# Redesigning a minibinder against a Sutterella phosphatidylethanolamine-binding protein

A lone tryptophan stands out among the many arginines at one site on the phosphatidylethanolamine-binding protein from Sutterella. That protein is the target here, and the design is an 83-residue minibinder. All structures and binding outcomes are computed, not measured.

Target sequence: MELYSKTLAQGGRIPERCAYGRLGESGETVPSDNLNPHLAWSKVPEGTRAYVVACLDDDVPTDFGELVDGELPAWQPRRRFVHWVQANVPAEVTEIAEGALSNDSKLAPGFGLAGVNDYSRGNPVEPGAVGTGYDGPCPPGIDSRHHVYRWIVAALDAELQLPEVFTWSDVAEAMKGHVLACSELQGFYSLNPRLAERAGTH

Starting binder: MEEFKKELEELAKEAKEKGANGFLKVPLGIIGNKGQYAIFLFVDDEVHFSHNPESEITKEEAEKFLELGKEFYEEYKKLLEER

A model of the two together, with the target as the first chain:
């Protein structure tokens, strides 16, 4: 199974329009367009019944108390932040257009089920609000690392049985033993003015 | 270094043709049965790294990764300048 994007170059900088936050003119974090990237996949395994689509960041700092020159050091412990989990995407779907599952369209029909992402911070969230479906990058502005974001598509031999309100952890557990193929794309993003490209300054 | 030279050539070619940044995956080879890797990003004349899950590293390990990444970056820069 092959995964590609018209939005993302493998290992490239994530466009600001696909992020939750961007740098303003004064180096502050301001809202961006929050659009899911275009994703398309091919060479789907025979017997595929559904897909899972996800976006994960494993570079999120866990210790905000230790700074080196005003920044979070690269060597501190990191944790996972889930930006997107979409489950039971129909087997006939092999493409998601940029922005098709974003903002007011997070619950668009025909793309399976939107799960709770980590912008919920473990709180109840309304379906279709921030904290459900796709919510893009917004890494800490004082982090000395670029964050690597991973978009994942998994082809499954079954639709998953999931709670009405589900997370990546629920999906990861439910899909054990059902994964026929898995592919991913990676991009990077930063809101540290020292690291970030000066978007909009041209 | 030599075992990644072709990968660096491909990265430099893509950067010249498409304006792409350098993104190099390097196997580091320890943790149980799982392959472990660093990802080096060559962005704006800087070297950055990321690491697969289970990515808690010491300060000393981070310094060694950055030094290794700088060696790859110097070769990558030479390839970008070749014309």
């Amino acid at each position: 199974m092959e995964l590609y994007s018209k939005t993302l170059a493998q290992g490239g900088r994530i466009p600001e329009r696909c992020a939750y936050g961007r740098l303003g003119e004064s180096g502050e974090t301001v809202p961006s367009d929050n659009l899911n990237p275009h994703l398309a996949w091919s060479k789907v395994p025979e017997g595929t019944r559904a897909y899972v689509v996800a976006c994960l960041d494993d570079d999120v700092p866990t210790d905000f108390g230790e700074l080196v020159d005003g920044e979070l050091p690269a060597w501190q412990p990191r944790r996972r932040f889930v930006h997107w989990v979409q489950a039971n995407v129909p087997a006939e779907v092999t493409e998601i257009a940029e922005g098709a599952l974003s903002n007011d369209s997070k619950l668009a029909p025909g793309f399976g089920l939107a799960g709770v992402n980590d912008y919920s911070r473990g709180n109840p969230v309304e379906p279709g609000a921030v904290g459900t479906g796709y919510d893009g990058p917004c890494p800490p502005g004082i982090d000395s690392r670029h964050h690597v974001y991973r978009w994942i598509v998994a082809a499954l031999d079954a639709e998953l049985q999931l709670p009405e309100v589900f997370t990546w952890s629920d999906v990861a557990e439910a899909m054990k033993g059902h994964v026929l193929a898995c592919s991913e794309l990676q991009g990077f993003y930063s809101l540290n003015p020292r690291l970030a490209e000066r978007a909009g300054t041209h | 270094m030599e075992e990644f030279k072709k990968e660096l050539e491909e990265l430099a070619k893509e950067a010249k043709e498409k304006g792409a940044n350098g993104f190099l995956k390097v196997p580091l080879g320890i943790i149980g049965n799982k392959g472990q890797y660093a990802i080096f990003l060559f962005v704006d004349d800087e070297v950055h790294f990321s690491h697969n899950p289970e990515s808690e590293i010491t300060k000393e390990e981070a310094e060694k990764f950055l030094e290794l990444g700088k060696e790859f970056y110097e070769e990558y820069k030479k390839l970008l300048e070749e014309r």

Each mutant is built from the running best and compared with it. Substitutions always refer to the binder.

## N21D/F23M

Problem: What happens when a loop asparagine becomes aspartate and a first-strand phenylalanine becomes methionine?

Solution: N21D/F23M is predicted to improve binding and becomes the running best. The starting design has no reliable placement on the target, but Met23 now rests against target Gly11, Val148 and Gln186. Asp21 finds no lasting partner. Flexible methionine may fit better than a rigid ring, though neither substitution is tested alone.

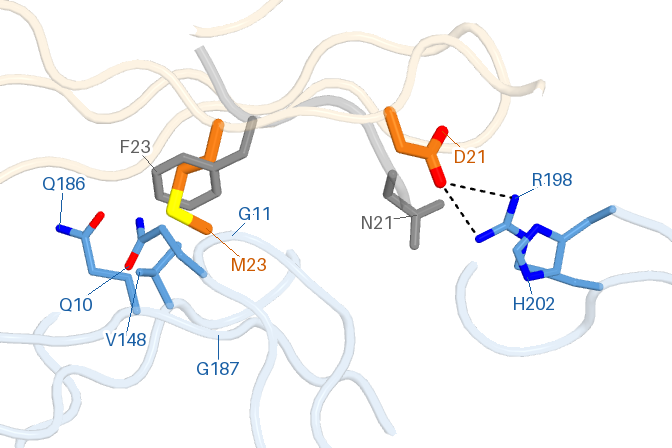
F23M and N21D near target Gly11, Val148 and Gln186, with old side chains gray, new ones orange and target residues blue. Dashes in these pictures mark polar contacts in a single prediction; only those that persist from model to model count as bonds in the text.

## H48V/P53K

Problem: How do valine in the third strand and lysine in the following loop fare?

Solution: H48V/P53K leaves predicted binding about the same and is not kept. Val48 meets target His146, as histidine does. Pro53 lies against target Asp58 and Arg79, whereas Lys53 only grazes Asp58 and Arg80. The binder shifts, gaining a backbone hydrogen bond to target Arg145 but losing packing on Gly11 and Val148, changes that may cancel.

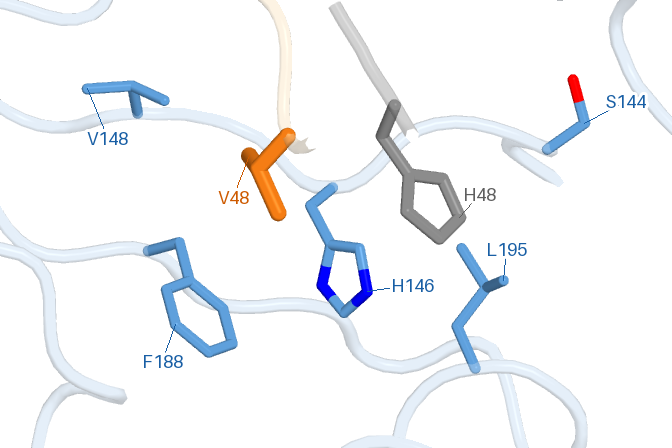
H48V beside target His146, Val148 and Leu195.

## D21N/F65I

Problem: What comes of restoring Asn21 and putting isoleucine in the second helix?

Solution: D21N/F65I is a better predicted binder and carries forward. Unlike aspartate, Asn21 brushes target Phe188, while position 65 has no stable target contact in either form. Binder His48 gains packing against target Leu195, and binder Phe49 a backbone hydrogen bond to target Arg145, so the benefit may be indirect.

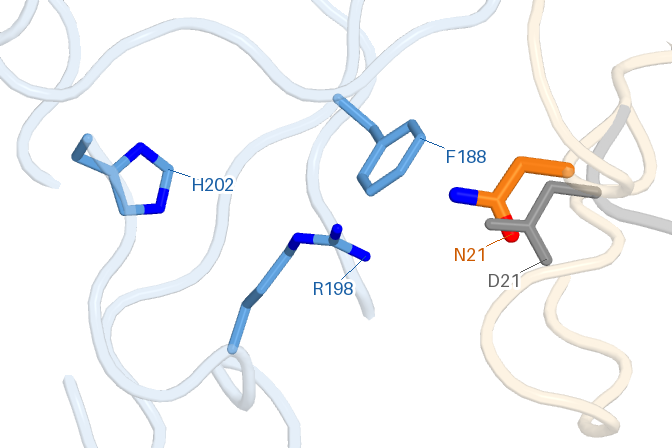
D21N with target Phe188, Arg198 and His202.

## Q36E/L41A

Problem: What follows from a loop glutamate and a smaller side chain in the second strand?

Solution: Q36E/L41A brings a large predicted gain and is kept. Position 36 stays off the interface. Leu41 presses on target His146 and Phe188, while Ala41 merely skims Val148. Binder Asp44 and Glu46 now reach target Ala199 and Arg198, respectively. Removing bulk may let the sheet settle better, although the added charge could also contribute.

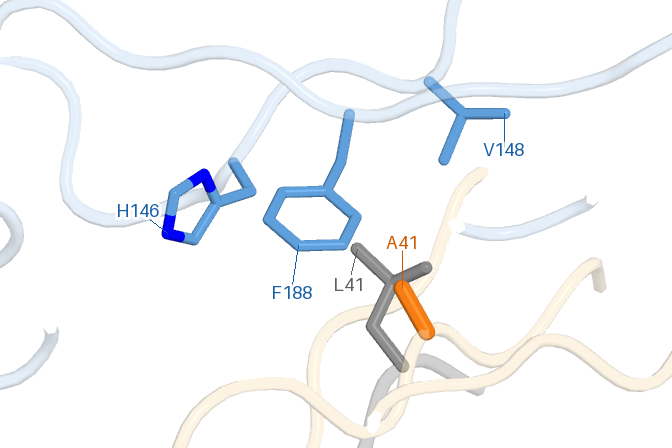
L41A facing target His146, Val148 and Phe188.

## K5E/N21P/F49Y/H51A

Problem: How does a first-helix charge reversal combine with two loop substitutions and a third-strand tyrosine?

Solution: K5E/N21P/F49Y/H51A is expected to help and becomes the running best. Position 5 remains without a partner, and Pro21 trades asparagine's packing on target Phe188 for light touches there and along Gln10 to Gly12. Tyr49 keeps phenylalanine's contacts with target Arg145 but loses Ala74. Ala51 still skims target Asp58 and Asp59, but no longer Arg78 or Arg145. Binder Asp44 also loses a salt bridge to target Arg13, so the contacts do not explain the gain.

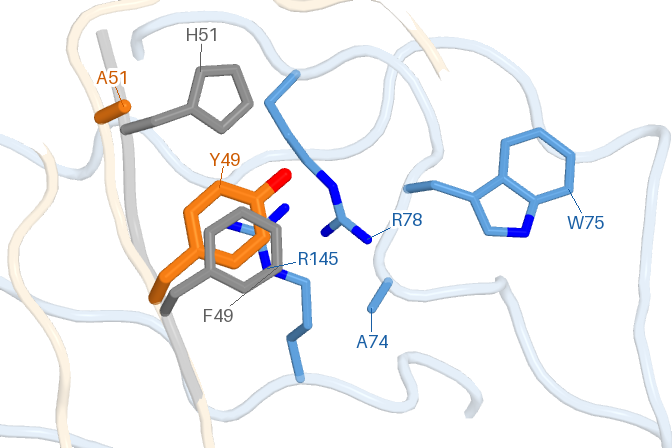
F49Y and H51A near target Ala74, Trp75, Arg78 and Arg145.

## P21N/G29S

Problem: What if Asn21 returns and a loop glycine becomes serine?

Solution: P21N/G29S makes little difference to predicted binding, and the running best stands. Asn21 firms up proline's light contact with target Phe188, while position 29 engages nothing on the target. Binder Lys18 gains a hydrogen bond to the backbone of target Gln10, and binder Asp44 recovers its salt bridge. Extra contacts need not mean a better prediction.

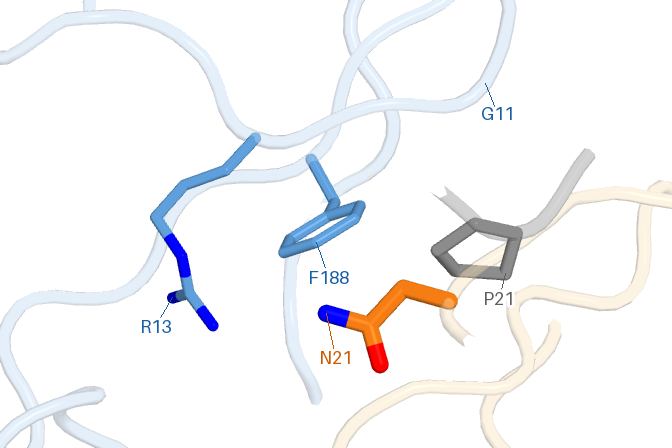
P21N beside target Gly11, Arg13 and Phe188.

## I39M/E46D/S50D/P53K

Problem: What do a methionine and two aspartates in the strands do alongside a loop lysine?

Solution: I39M/E46D/S50D/P53K is a far poorer predicted binder, with no dependable placement, and is dropped. In the running best, Ile39 grazes target Arg150 and Gln186, Glu46 pairs with target Arg194, and Pro53 nestles against target Asp58 and Arg78 to Arg80. Binder Ser50 hydrogen-bonds to target Asp59, so aspartate there would bring two negative charges together. That repulsion is a plausible cause, but it is not isolated.

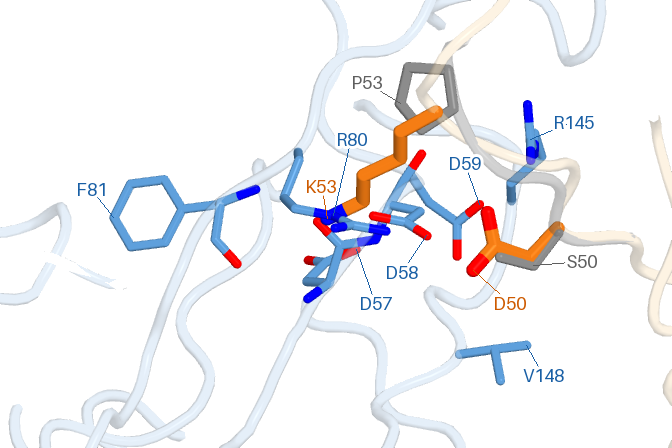
S50D and P53K, overlaid on the earlier design's pose, near target Asp58, Asp59 and Arg80.

## E5K/P21N/G29S/E46D

Problem: How does P21N/G29S behave with Lys5 restored and a shorter acid in the third strand?

Solution: E5K/P21N/G29S/E46D is predicted to boost binding, and all four substitutions carry forward. Asn21 again leans on target Phe188, while positions 5 and 29 stay uninvolved. Asp46 gives up glutamate's salt bridge to target Arg194 for a faint touch on Arg198. Binder Asp44 pairs with target Arg13, and binder Ile39 gains target Val148. Since P21N/G29S alone is neutral, E5K, E46D or both probably matter, at least in this combination.

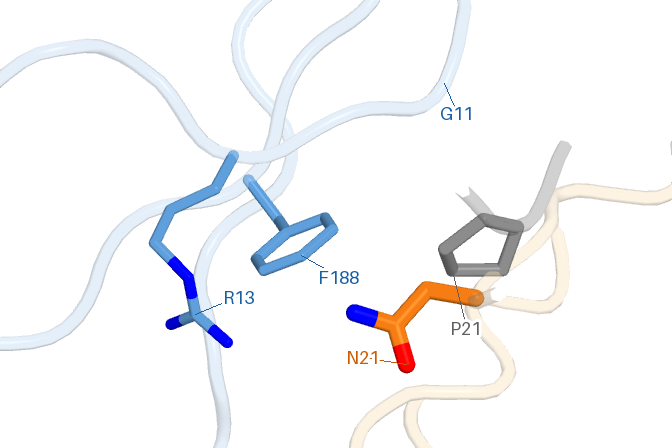
P21N with target Gly11, Arg13 and Phe188.

## M23R/K59W

Problem: What is the effect of arginine in the first strand and tryptophan in the second helix?

Solution: M23R/K59W causes a large predicted loss and is discarded, with no trustworthy bound arrangement. In the running best, Met23 fits among target Gly11, Val148, Gln186, Gly187 and Phe188, and Lys59 lies against target Trp75. Arginine may bring charge into a largely nonpolar patch, and tryptophan may be too bulky to replace lysine.

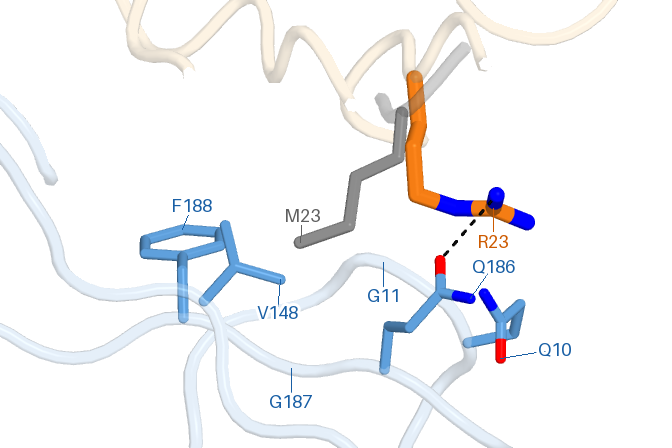
M23R among target Gly11, Val148, Gln186 and Phe188.

## A62L/L66M

Problem: How does the second helix respond to two hydrophobic swaps?

Solution: A62L/L66M is predicted to impair binding sharply and is not kept. Leu62 contacts target Trp75, as alanine does, while Met66 loses leucine's slight touch on target Ala74. Binder Pro53 also parts from target Arg80. These small changes hardly explain so large a loss, though extra bulk against the tryptophan may nudge the helix outward.

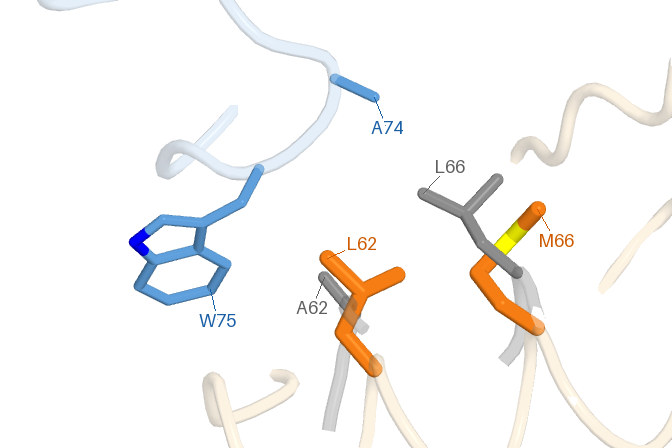
A62L and L66M beside target Ala74 and Trp75.

## I39N/A41V/D44N/Y49Q

Problem: What happens with three new amides and a valine in and between the second and third strands?

Solution: I39N/A41V/D44N/Y49Q is expected to hurt badly, cannot be placed with confidence and is set aside. Asparagine lacks the charge that binder Asp44 offers target Arg13, and the hydrophobic surface that binder Ile39 offers target Val148. Val41 adds bulk where alanine just reaches that same valine, and Gln49 removes the ring from a residue resting on target Arg145. Any of these could contribute.

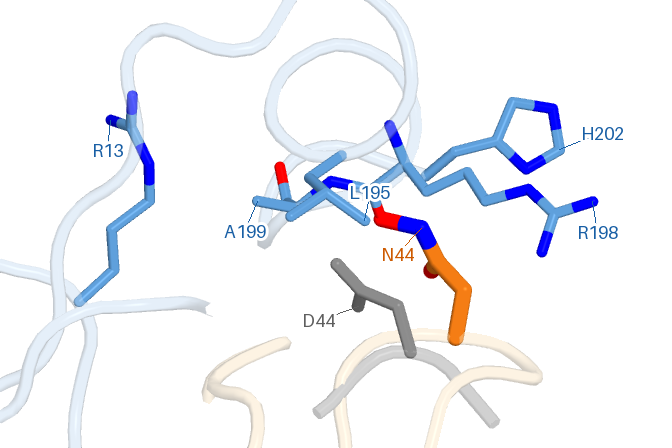
D44N near target Arg13, Arg198 and Ala199.

## M23N/I39T

Problem: What if two hydrophobic strand residues become smaller and polar?

Solution: M23N/I39T is predicted to diminish binding greatly, so the running best stays. Asn23 exchanges methionine's broad packing for a hydrogen bond to the backbone of target Gly11. Ile39 covers target Val148, Arg150 and Gln186, whereas Thr39 only grazes the glutamine. Binder Asp44 also loses its bonds to target Arg13 and Arg198. The new hydrogen bond apparently cannot compensate.

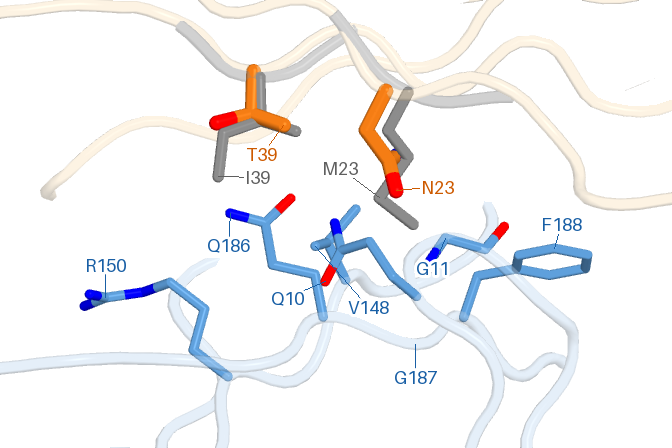
M23N and I39T with target Gly11, Val148, Arg150 and Gln186.

## M23Q/K25G/V43K/N52L

Problem: How do glutamine, glycine and lysine in the strands fare with a loop leucine?

Solution: M23Q/K25G/V43K/N52L is a much poorer predicted binder, has no convincing docked position and is dropped. Binder Lys25 only skims target Glu184 and Gln186, as binder Asn52 does target Asp58 and Arg80. Binder Val43, however, sits against target His146 and Phe188, sharing that phenylalanine with binder Met23. Polar replacements probably suit this patch poorly, and glycine may loosen the strand.

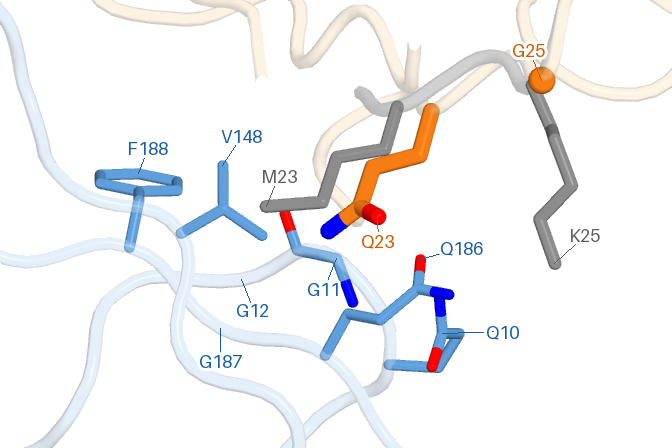
M23Q and K25G, superimposed on the earlier design's pose, near target Gly11, Gln186 and Phe188.

## M23Y/D46E/Y49W/F72L

Problem: What do two large aromatics, a longer acid and a helix leucine bring?

Solution: M23Y/D46E/Y49W/F72L gives a steep predicted loss and is not adopted. Tyr23 contacts target Gln10 and Gln186, abandoning most of methionine's partners, and binder Ile39 loses target Val148. Trp49 preserves the contacts with target Arg145, Glu46 brushes target His146 instead of Arg198, and position 72 stays off the interface. A poorly fitting ring at position 23 is a likely factor, consistent with the starting phenylalanine.

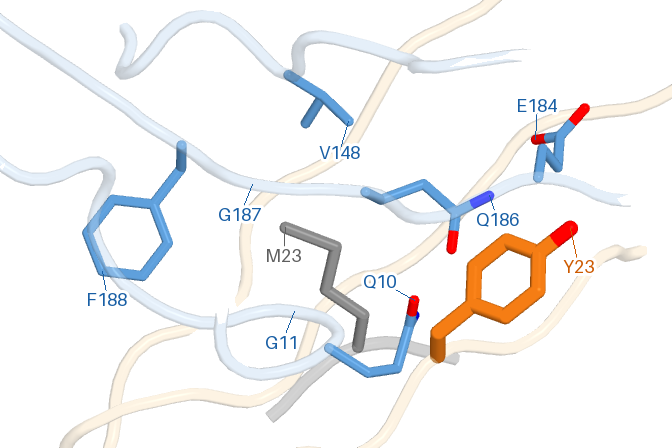
M23Y among target Gln10, Gly11, Val148 and Gln186.

## K25L/D46S/K59L/L66A

Problem: What results from removing three charges and trimming a helix leucine?

Solution: K25L/D46S/K59L/L66A is predicted to impair binding severely and is discarded without a reliable pose. In the running best, Lys25, Asp46 and Leu66 touch the target only lightly, while Lys59 rests on target Trp75. Lysine's long, positively tipped chain may suit that ring better than branched leucine, but the cause is unresolved.

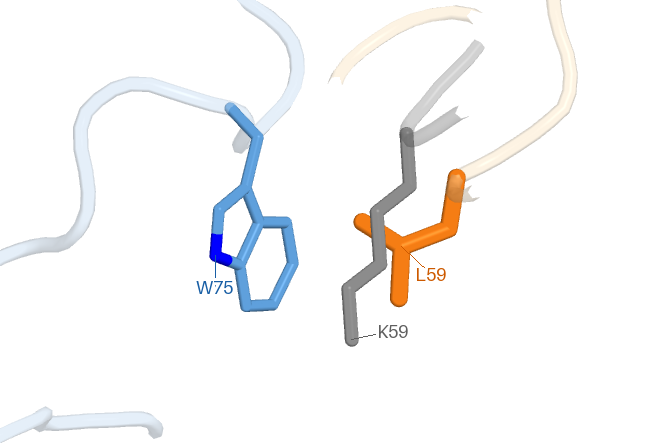
K59L, laid onto the earlier design's pose, beside target Trp75.

## D45N/D46Y

Problem: What if two neighboring aspartates become asparagine and tyrosine?

Solution: D45N/D46Y is expected to hurt considerably and is not kept. Both aspartates lightly touch target Arg198. Asn45 loses that contact, and Tyr46 settles on target Leu195. Meanwhile binder Met23 loses target Gly187 and Phe188, and binder Ile39 loses target Val148. The ring may disturb the sheet's seating, and the lost negative charge may matter near arginine.

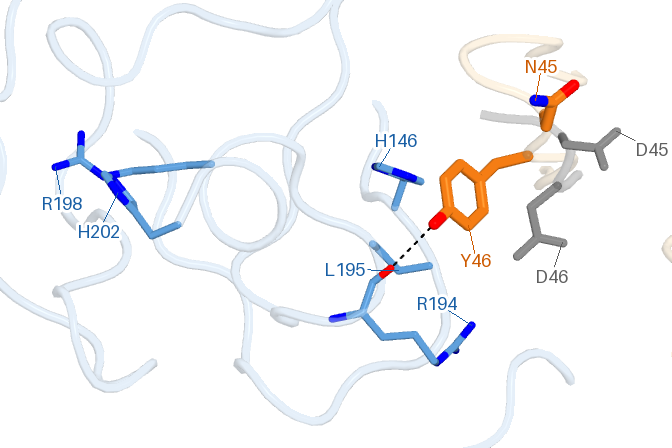
D46Y and D45N near target Arg194, Leu195 and Arg198.

## I39G/H48L

Problem: How do glycine in the second strand and leucine in the third perform?

Solution: I39G/H48L is a far poorer predicted binder with no credible placement, and the running best is unchanged. Glycine removes the side chain that meets target Val148, Arg150 and Gln186. Binder His48 lies against target Arg145, His146 and Leu195 and hydrogen-bonds to the His146 backbone, which leucine's side chain cannot do. Either loss could be responsible.

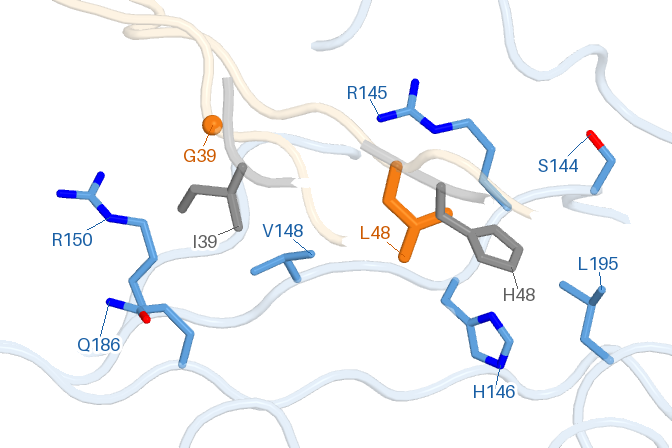
H48L and I39G with target Arg145, His146, Val148 and Arg150.

## The final design and what this target wants

The overall best is the design reached with E5K/P21N/G29S/E46D. It differs from the start by F23M/G29S/Q36E/L41A/E46D/F49Y/H51A/F65I and is a far better predicted binder, with a confidently modelled interface.

Final binder: MEEFKKELEELAKEAKEKGANGMLKVPLSIIGNKGEYAIFAFVDDDVHYSANPESEITKEEAEKILELGKEFYEEYKKLLEER

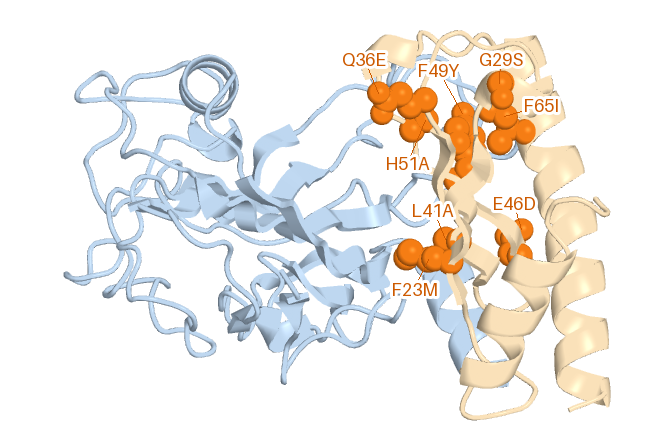
The final complex, with the target pale blue, the binder pale orange and side chains that differ from the start as orange spheres.

The predictions favor a hydrophobic, nonaromatic center, with binder Met23, Ile39 and Val43 covering the patch around target Val148 and Phe188. A small Ala41 and a neutral Asn21 sit alongside.

Around that center they favor matched polar groups: acidic binder Asp44 for target Arg13, binder His48 for the backbone of target His146, and small, neutral binder Ser50 for target Asp59. Binder Tyr49 meets target Arg145 through packing and a backbone hydrogen bond, and binder Pro53 rests against target Asp58 and Arg78 to Arg80. Against target Trp75, the favored binder residues are slender Lys59 and small Ala62.

The predictions disfavor polar or aromatic residues at binder position 23, polar residues or glycine at 39, charge at 43 or 50, added bulk at 41 or 62, and removing the acids at 44 to 46. Every mutant combines substitutions, so each of these preferences remains an inference.